Client: I have a 90-residue minibinder for glucosamine 6-phosphate N-acetyltransferase 2 from Caudoviricetes.

Target: MKFILALSSTDPALKGYESALLKMIQTMDKREATYWKKSANLDILTEEMKCSSLSERWVDNTNILILLVKDSPIGFVEFTSTVGNSGARWLSICYLYVNRTYRGLGYGSALVDQVRNFAKIQQVDQLSLSVHASNKRANKFYKKYGFKEQTKYFTIKP

Starting design: MSKEALERLVRTAQAFVRHELLPILPEKAVDELLEKVGEKIRSGVKNVKDLSDVIEDKVYEETGDPAALQLAFQIGRMVMRVVKAARARS

Folding the sequences together gives this model.
């Protein structure tokens, strides 16, 4: 398996992979939207998140690592660096995607391993993420991988 | 973009931020933060840090939670994605 690292929407490393990456991102955008549709007044948010190009989707300090198996893009991880008001340096996983036919084969862990190596090289203080409580598959995966739960947020409708 | 589209965008972003933070913060603190978020969007905010800084400050001020950075970043990133997509369509 091979990895392609892109640091911007115009990164030369993306050449030949732009359409496949955008399709995978759009799949994750749709999946993310399902977690928010259960909240009143957030259907408009899912429409505002739609994008037609990588340049529309890519916010600053975003990195994407594409996973290739036999030269076919089958997954990606989106991760972003940030610095808190205290000066703490964090690397945050935003999206992690593996094509359904390739799940359960260790490819998700392989993508996270690469981000973890990147975090070590960048000497960040934390590698972190957030997952919706209703996303049971992602919660189980990250706990099994070794992430420690730091904070829970509970809600109730009035 | 049109004035109407901008205000719809601000309301959408504010609704998202309110949804995420009202369970954690006092309503007055959320309302103050929503005003700041709206001001950032109307003034043409261009990067996540400008949004996440104001969110992190409010969350940490009210909770003392060291995870305030992660939460503020995730909220700010999502708002910025929505803002950027809306601007590209206008």
């Amino acid at each position: 398996m091979k990895f392609i690292l892109a640091l911007s929407s115009t990164d030369p490393a993306l050449k030949g992979y732009e359409s496949a990456l955008l399709k995978m991102i759009q799949t994750m955008d749709k999946r993310e939207a399902t977690y928010w549709k259960k909240s009143a007044n957030l259907d408009i948010l899912t429409e505002e998140m739609k994008c037609s190009s990588l340049s529309e989707r890519w916010v600053d300090n975003t990195n994407i690592l594409i996973l290739l198996v036999k030269d076919s893009p089958i997954g990606f991880v989106e991760f972003t660096s940030t610095v808190g008001n205290s000066g703490a340096r964090w690397l945050s996983i935003c999206y992690l995607y593996v094509n359904r036919t390739y799940r359960g084969l260790g490819y998700g862990s392989a993508l996270v391993d690469q981000v973890r190596n990147f975090a070590k090289i960048q000497q960040v203080d934390q590698l972190s993420l957030s997952v919706h409580a209703s996303n049971k598959r992602a919660n189980k995966f990250y706990k099994k991988y070794g992430f420690k739960e730091q904070t829970k947020y509970f809600t109730i409708k009035p | 973009m049109s004035k109407e589209a901008l205000e719809r965008l601000v309301r959408t972003a504010q609704a998202f931020v309110r949804h995420e933070l009202l369970p954690i913060l006092p309503e007055k603190a959320v309302d103050e933060l929503l005003e700041k978020v709206g001001e950032k969007i109307r003034s043409g905010v261009k990067n996540v840090k400008d949004l996440s800084d104001v969110i992190e400050d409010k969350v940490y001020e009210e909770t003392g939670d060291p995870a305030a950075l992660q939460l503020a970043f995730q909220i700010g990133r999502m708002v910025m994605r929505v803002v950027k997509a809306a601007r590209a369509r206008s």

How does it sit?

Consultant: The structures, like the effects of each sequence change, are computed rather than measured. Binder helix 4 supplies most of the interface, lying across the target's strands and forming salt bridges from R77, R81 and R89 to target E78, D29 and E48, respectively. Helix 1 meets the region around target W36, and helix 3 touches target loops at D60 and N85. Each round is compared with the parent, the best design so far.

Client: Does the K46E variant enhance binding to the target?

Consultant: No, predicted binding is unaltered. Lysine and glutamate both only graze target D60 from this binder loop, which probably explains why reversing the charge matters little. The parent stays.

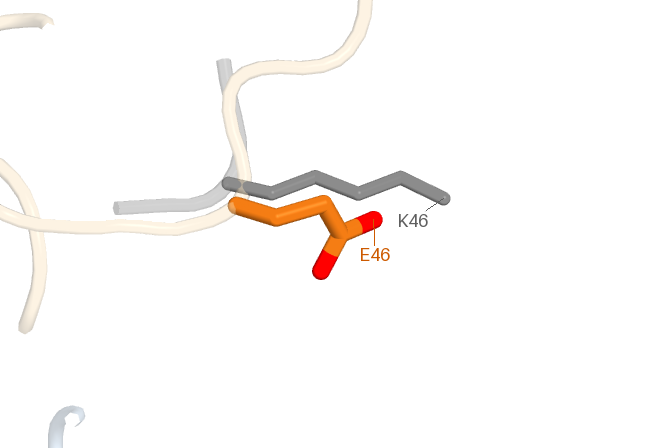
K46E, with no target residue near enough to draw; close-ups show the old side chain gray, the new one orange and target residues blue. Dashes in these pictures mark polar contacts in a single prediction; the description keeps to bonds found in a majority of the models.

Client: I'm worried F16L in helix 1 might wreck binding. Should I be?

Consultant: No, it is predicted to leave binding alone. Phenylalanine rests against target W36 and L45. Leucine keeps only W36, but binder H19 and E20 also settle against that tryptophan, perhaps compensating. F16 stays.

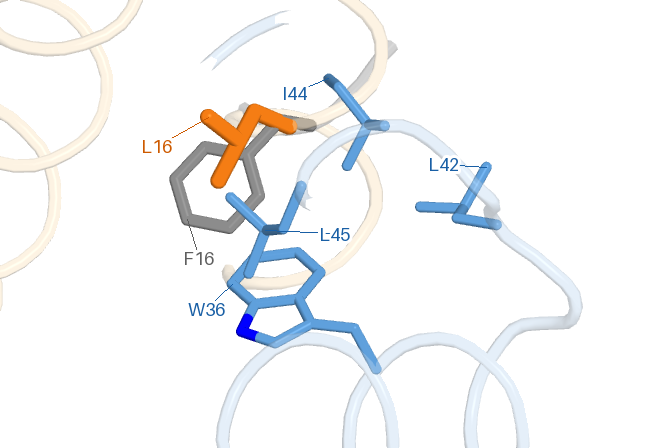
F16L beside target W36, L42, I44 and L45.

Client: Does the R81E variant, changed in helix 4, bind more tightly than the parent?

Consultant: No, predicted binding is far weaker, so R81 is kept. Arginine forms a salt bridge with target D29 and a hydrogen bond with target Y95. The variant cannot be placed reliably, so its contacts are unknown, but glutamate would plausibly be repelled by target D29 and E78.

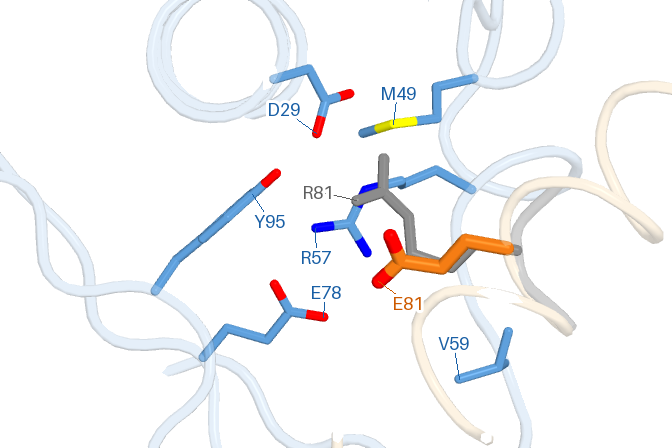
R81E laid onto the parent's pose, with target D29, R57, E78 and Y95.

Client: Explain whether D57L with A86L gains or loses affinity.

Consultant: Neither; modelled affinity is conserved. In helix 3, L57 gives up aspartate's hydrogen bond to target N85. In helix 4, L86 leans on target E48, which alanine hardly reaches. These effects may cancel or both be small, and neither mutation is kept.

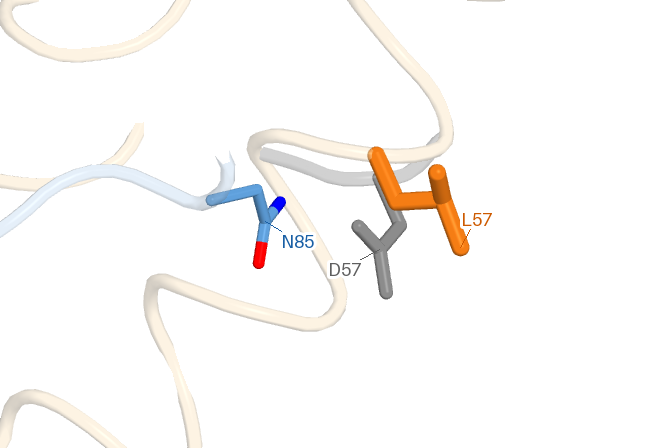
D57L beside target N85.

Client: What does A86I do to the strength of the complex?

Consultant: Nothing notable is predicted. Isoleucine also reaches target E48, but a greasy group against a charged residue probably offers little. The parent is unchanged.

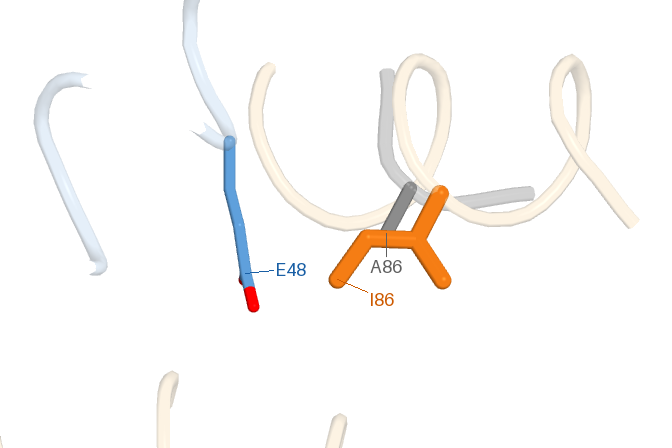
A86I beside target E48.

Client: Does K84I in helix 4 enhance binding?

Consultant: No, computed binding is unaltered. Lysine donates hydrogen bonds to the backbone of target S55 and W58. Isoleucine cannot, but it nestles against target E56 and V59, so packing may substitute for those bonds. K84 stays.

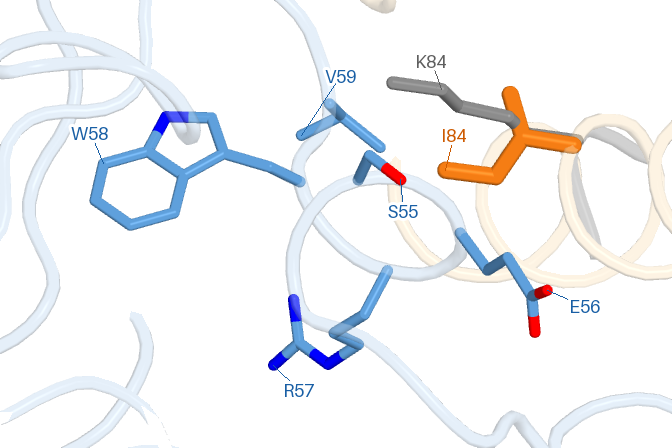
K84I with target S55, E56, W58 and V59.

Client: I'm worried D53T with A86T might wreck binding. Should I be?

Consultant: No, binding is expected to hold steady. In helix 3, T53 loses the backbone hydrogen bond between D53 and target N85, while the hydroxyl of T86 allows a new one to target E48. It may be an even trade, and neither is carried forward.

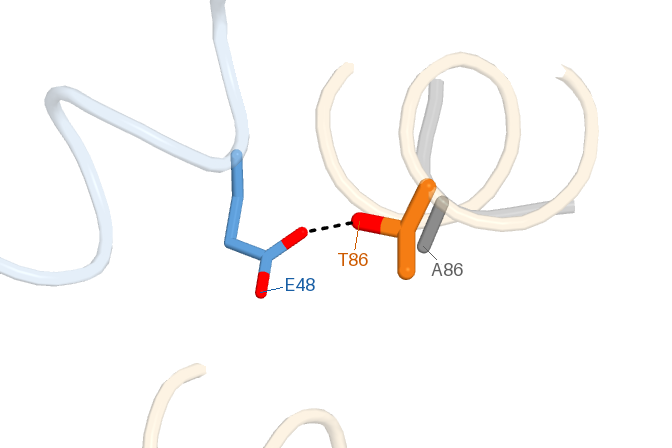
A86T beside target E48.

Client: Does the I24T variant bind the target more tightly than the parent?

Consultant: No, predicted binding is essentially unchanged. Isoleucine in this binder loop lies against target Y153, which the smaller, more polar threonine only brushes. That contact appears dispensable, though the parent keeps I24.

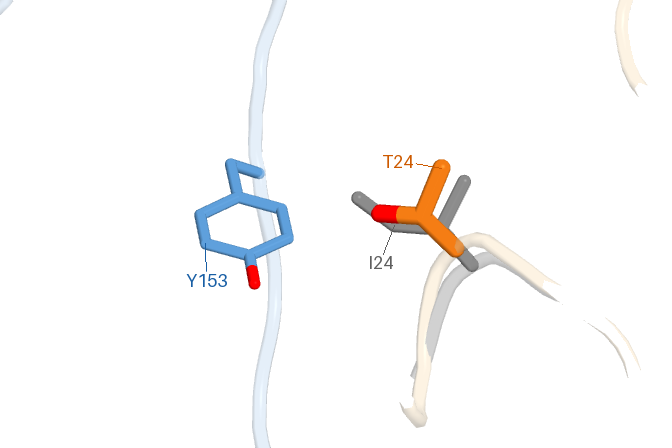
I24T beside target Y153.

Client: Explain whether A86L with R89E gains or loses affinity.

Consultant: It loses predicted affinity, and the parent stays. Near the end of helix 4, R89 forms a salt bridge with target E48 and hydrogen bonds to the backbone of target E48 and K50. E89 finds no lasting partner, while L86 again touches target E48. Placing an acid near an acid is a plausible cost, and A86L is tolerated alongside D57L, but no variant isolates either mutation.

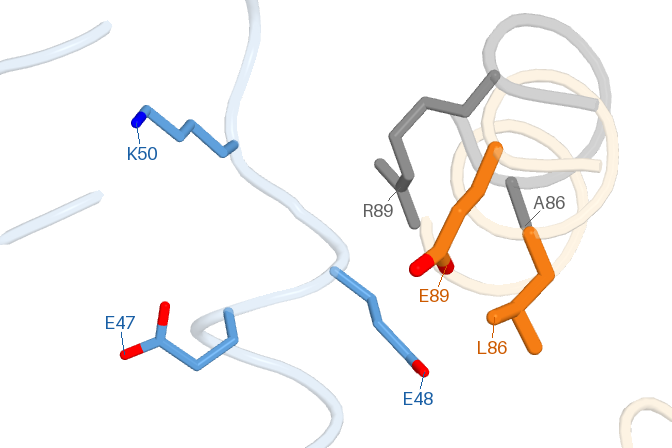
R89E and A86L with target E47, E48 and K50.

Client: What do Q70W and R77Y, both in helix 4, do to the strength of the complex?

Consultant: Nothing notable in the prediction, so neither is kept. W70 preserves glutamine's packing around target W90 and its hydrogen bond to target S92, losing the bond to S128 but reaching S130. Y77 replaces the salt bridge to target E78 with hydrogen bonds to target R57 and E78, and touches V59, T80 and C94 there. This face seems to have room for aromatics that can also hydrogen-bond.

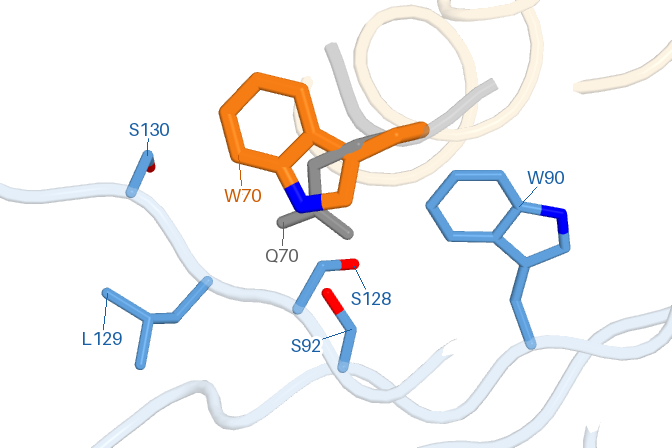
Q70W with target W90, S92, S128, L129 and S130.

Client: Does P66A enhance binding?

Consultant: No, modelled binding is unaltered. At the start of helix 4, proline and alanine alike only skim target W90, so there is apparently little to gain or lose. P66 stays.

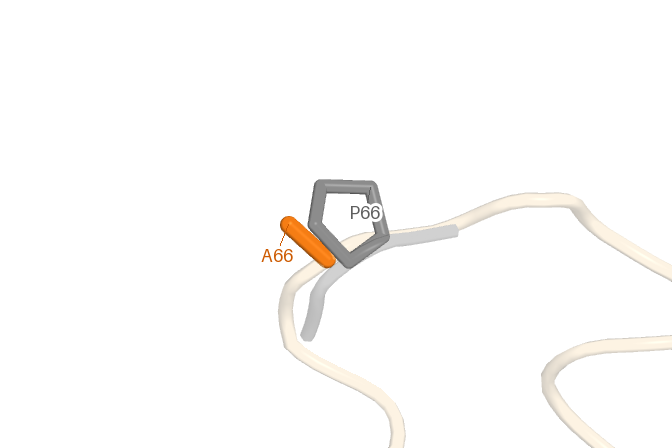
P66A, with no target residue near enough to draw.

Client: I'm worried F16M might wreck binding. Should I be?

Consultant: No, it is predicted to enhance it, and this variant becomes the parent. Methionine holds on to target W36 and exchanges target L45 for I44. Along helix 1, binder A15 now meets target L42, H19 meets target W36, and E20 hydrogen-bonds to target Y35. Since leucine brings no gain, a flexible, unbranched chain may fit this hydrophobic patch better than a ring or a branch.

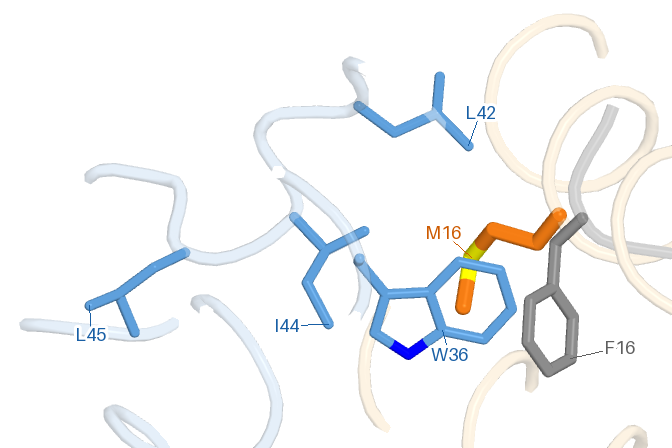
F16M with target W36, L42, I44 and L45.

Client: Does the variant with N47R and A86H bind more tightly than this parent?

Consultant: Yes, it is predicted to bind more tightly, and both mutations join F16M. In the binder loop, R47 lies against target D60, which the parent's asparagine scarcely touches, and their opposite charges may help. H86 reaches further than alanine, contacting target T46 and E48 and hydrogen-bonding to T46. The gain belongs to the pair, as neither appears alone.

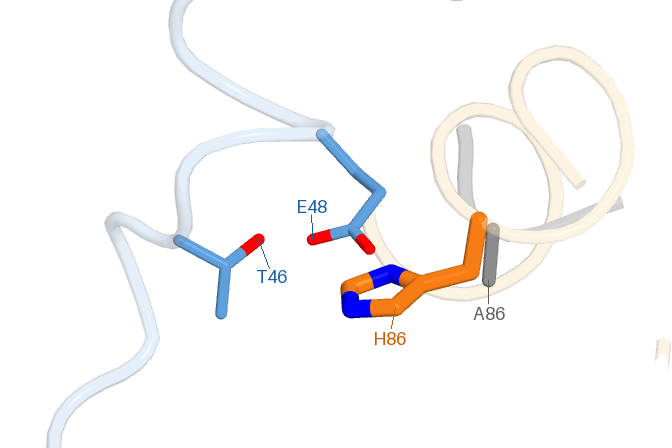
A86H with target T46 and E48.

Client: Explain whether L69Q in helix 4 gains or loses affinity.

Consultant: It gains predicted affinity and is carried forward. Leucine sits against target T82, G84 and W90. Glutamine keeps G84 and hydrogen-bonds to both the backbone and side chain of target N85, which binder Y60 now touches too. An amide probably suits this polar loop better than a hydrocarbon does.

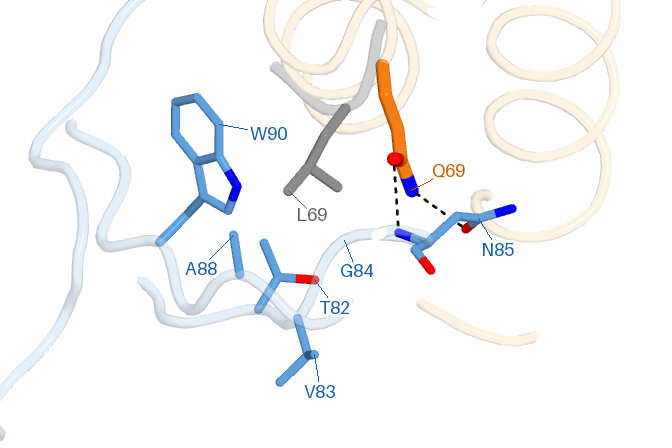
L69Q with target T82, G84, N85 and W90.

Client: What does R77I do to the strength of the complex?

Consultant: It is predicted to weaken it, so R77 stays. In this parent, arginine pairs with target E78, hydrogen-bonds to target T62 and rests on target V59 and C94. Isoleucine retains only C94, and binder R81 also loses its salt bridge to target D29. Because tyrosine is tolerated alongside Q70W, the need may be for polar reach to target E78 more than for charge itself.

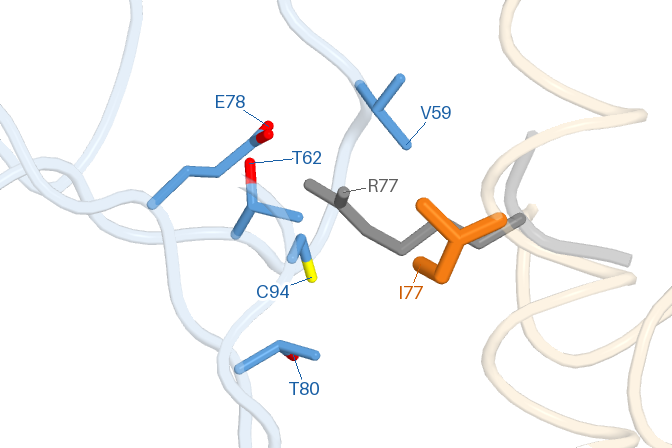
R77I with target V59, T62, E78 and C94.

Client: Does Y60W in helix 3 enhance binding?

Consultant: No, predicted binding is unaltered. Tryptophan keeps tyrosine's contact with target N85 and extends to target S86, but covering more of this polar loop seems to add little. Y60 stays.

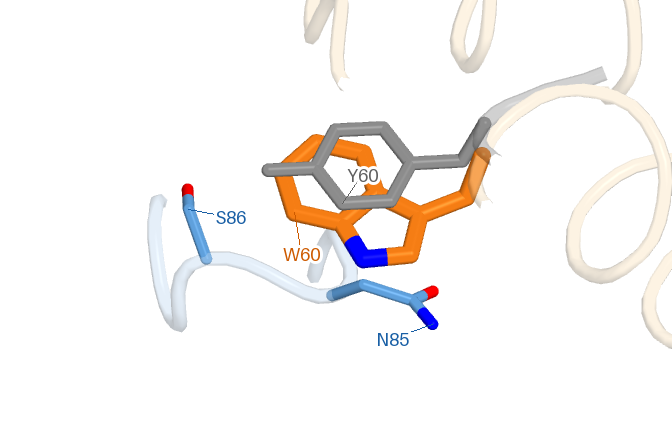
Y60W beside target N85 and S86.

Client: Which design ranks best overall?

Consultant: The one carrying F16M, N47R, L69Q and A86H. Its predicted binding is far better than the starting design's, and its interface is modelled with confidence.

Final design: MSKEALERLVRTAQAMVRHELLPILPEKAVDELLEKVGEKIRSGVKRVKDLSDVIEDKVYEETGDPAAQQLAFQIGRMVMRVVKAHRARS

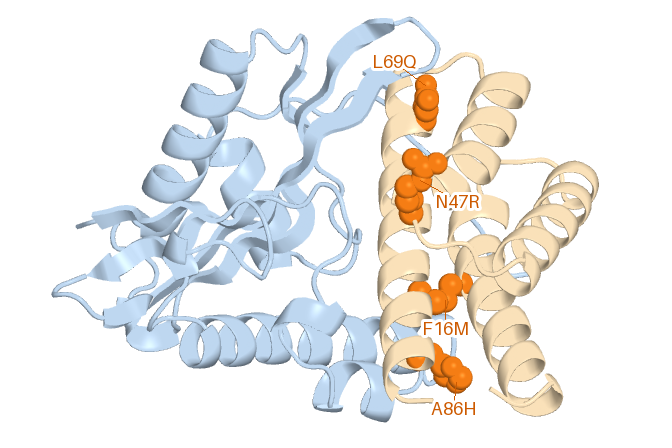
The final complex, with the target pale blue, the binder pale orange and side chains that differ from the start as orange spheres.

Client: What does this target want from a binder?

Consultant: The predictions favor a helix 4 that reaches the target's acids with long polar side chains: arginine at binder 81 for target D29 and E78, and arginine, or possibly tyrosine, at binder 77 for target E78. They also favor methionine at binder 16 against target W36 and I44, and glutamine at binder 69 for hydrogen bonds to target N85. Binder R47 and H86 are favored together, facing target D60 and T46, respectively.

They argue most strongly against glutamate at binder 81, and also against a short hydrophobic residue at 77 and the combination of A86L with R89E, so keeping R89 is prudent. Binder positions 24, 46, 60, 66 and 84 tolerate the substitutions tried, and hydrophobic bulk alone at 86 brings no predicted benefit.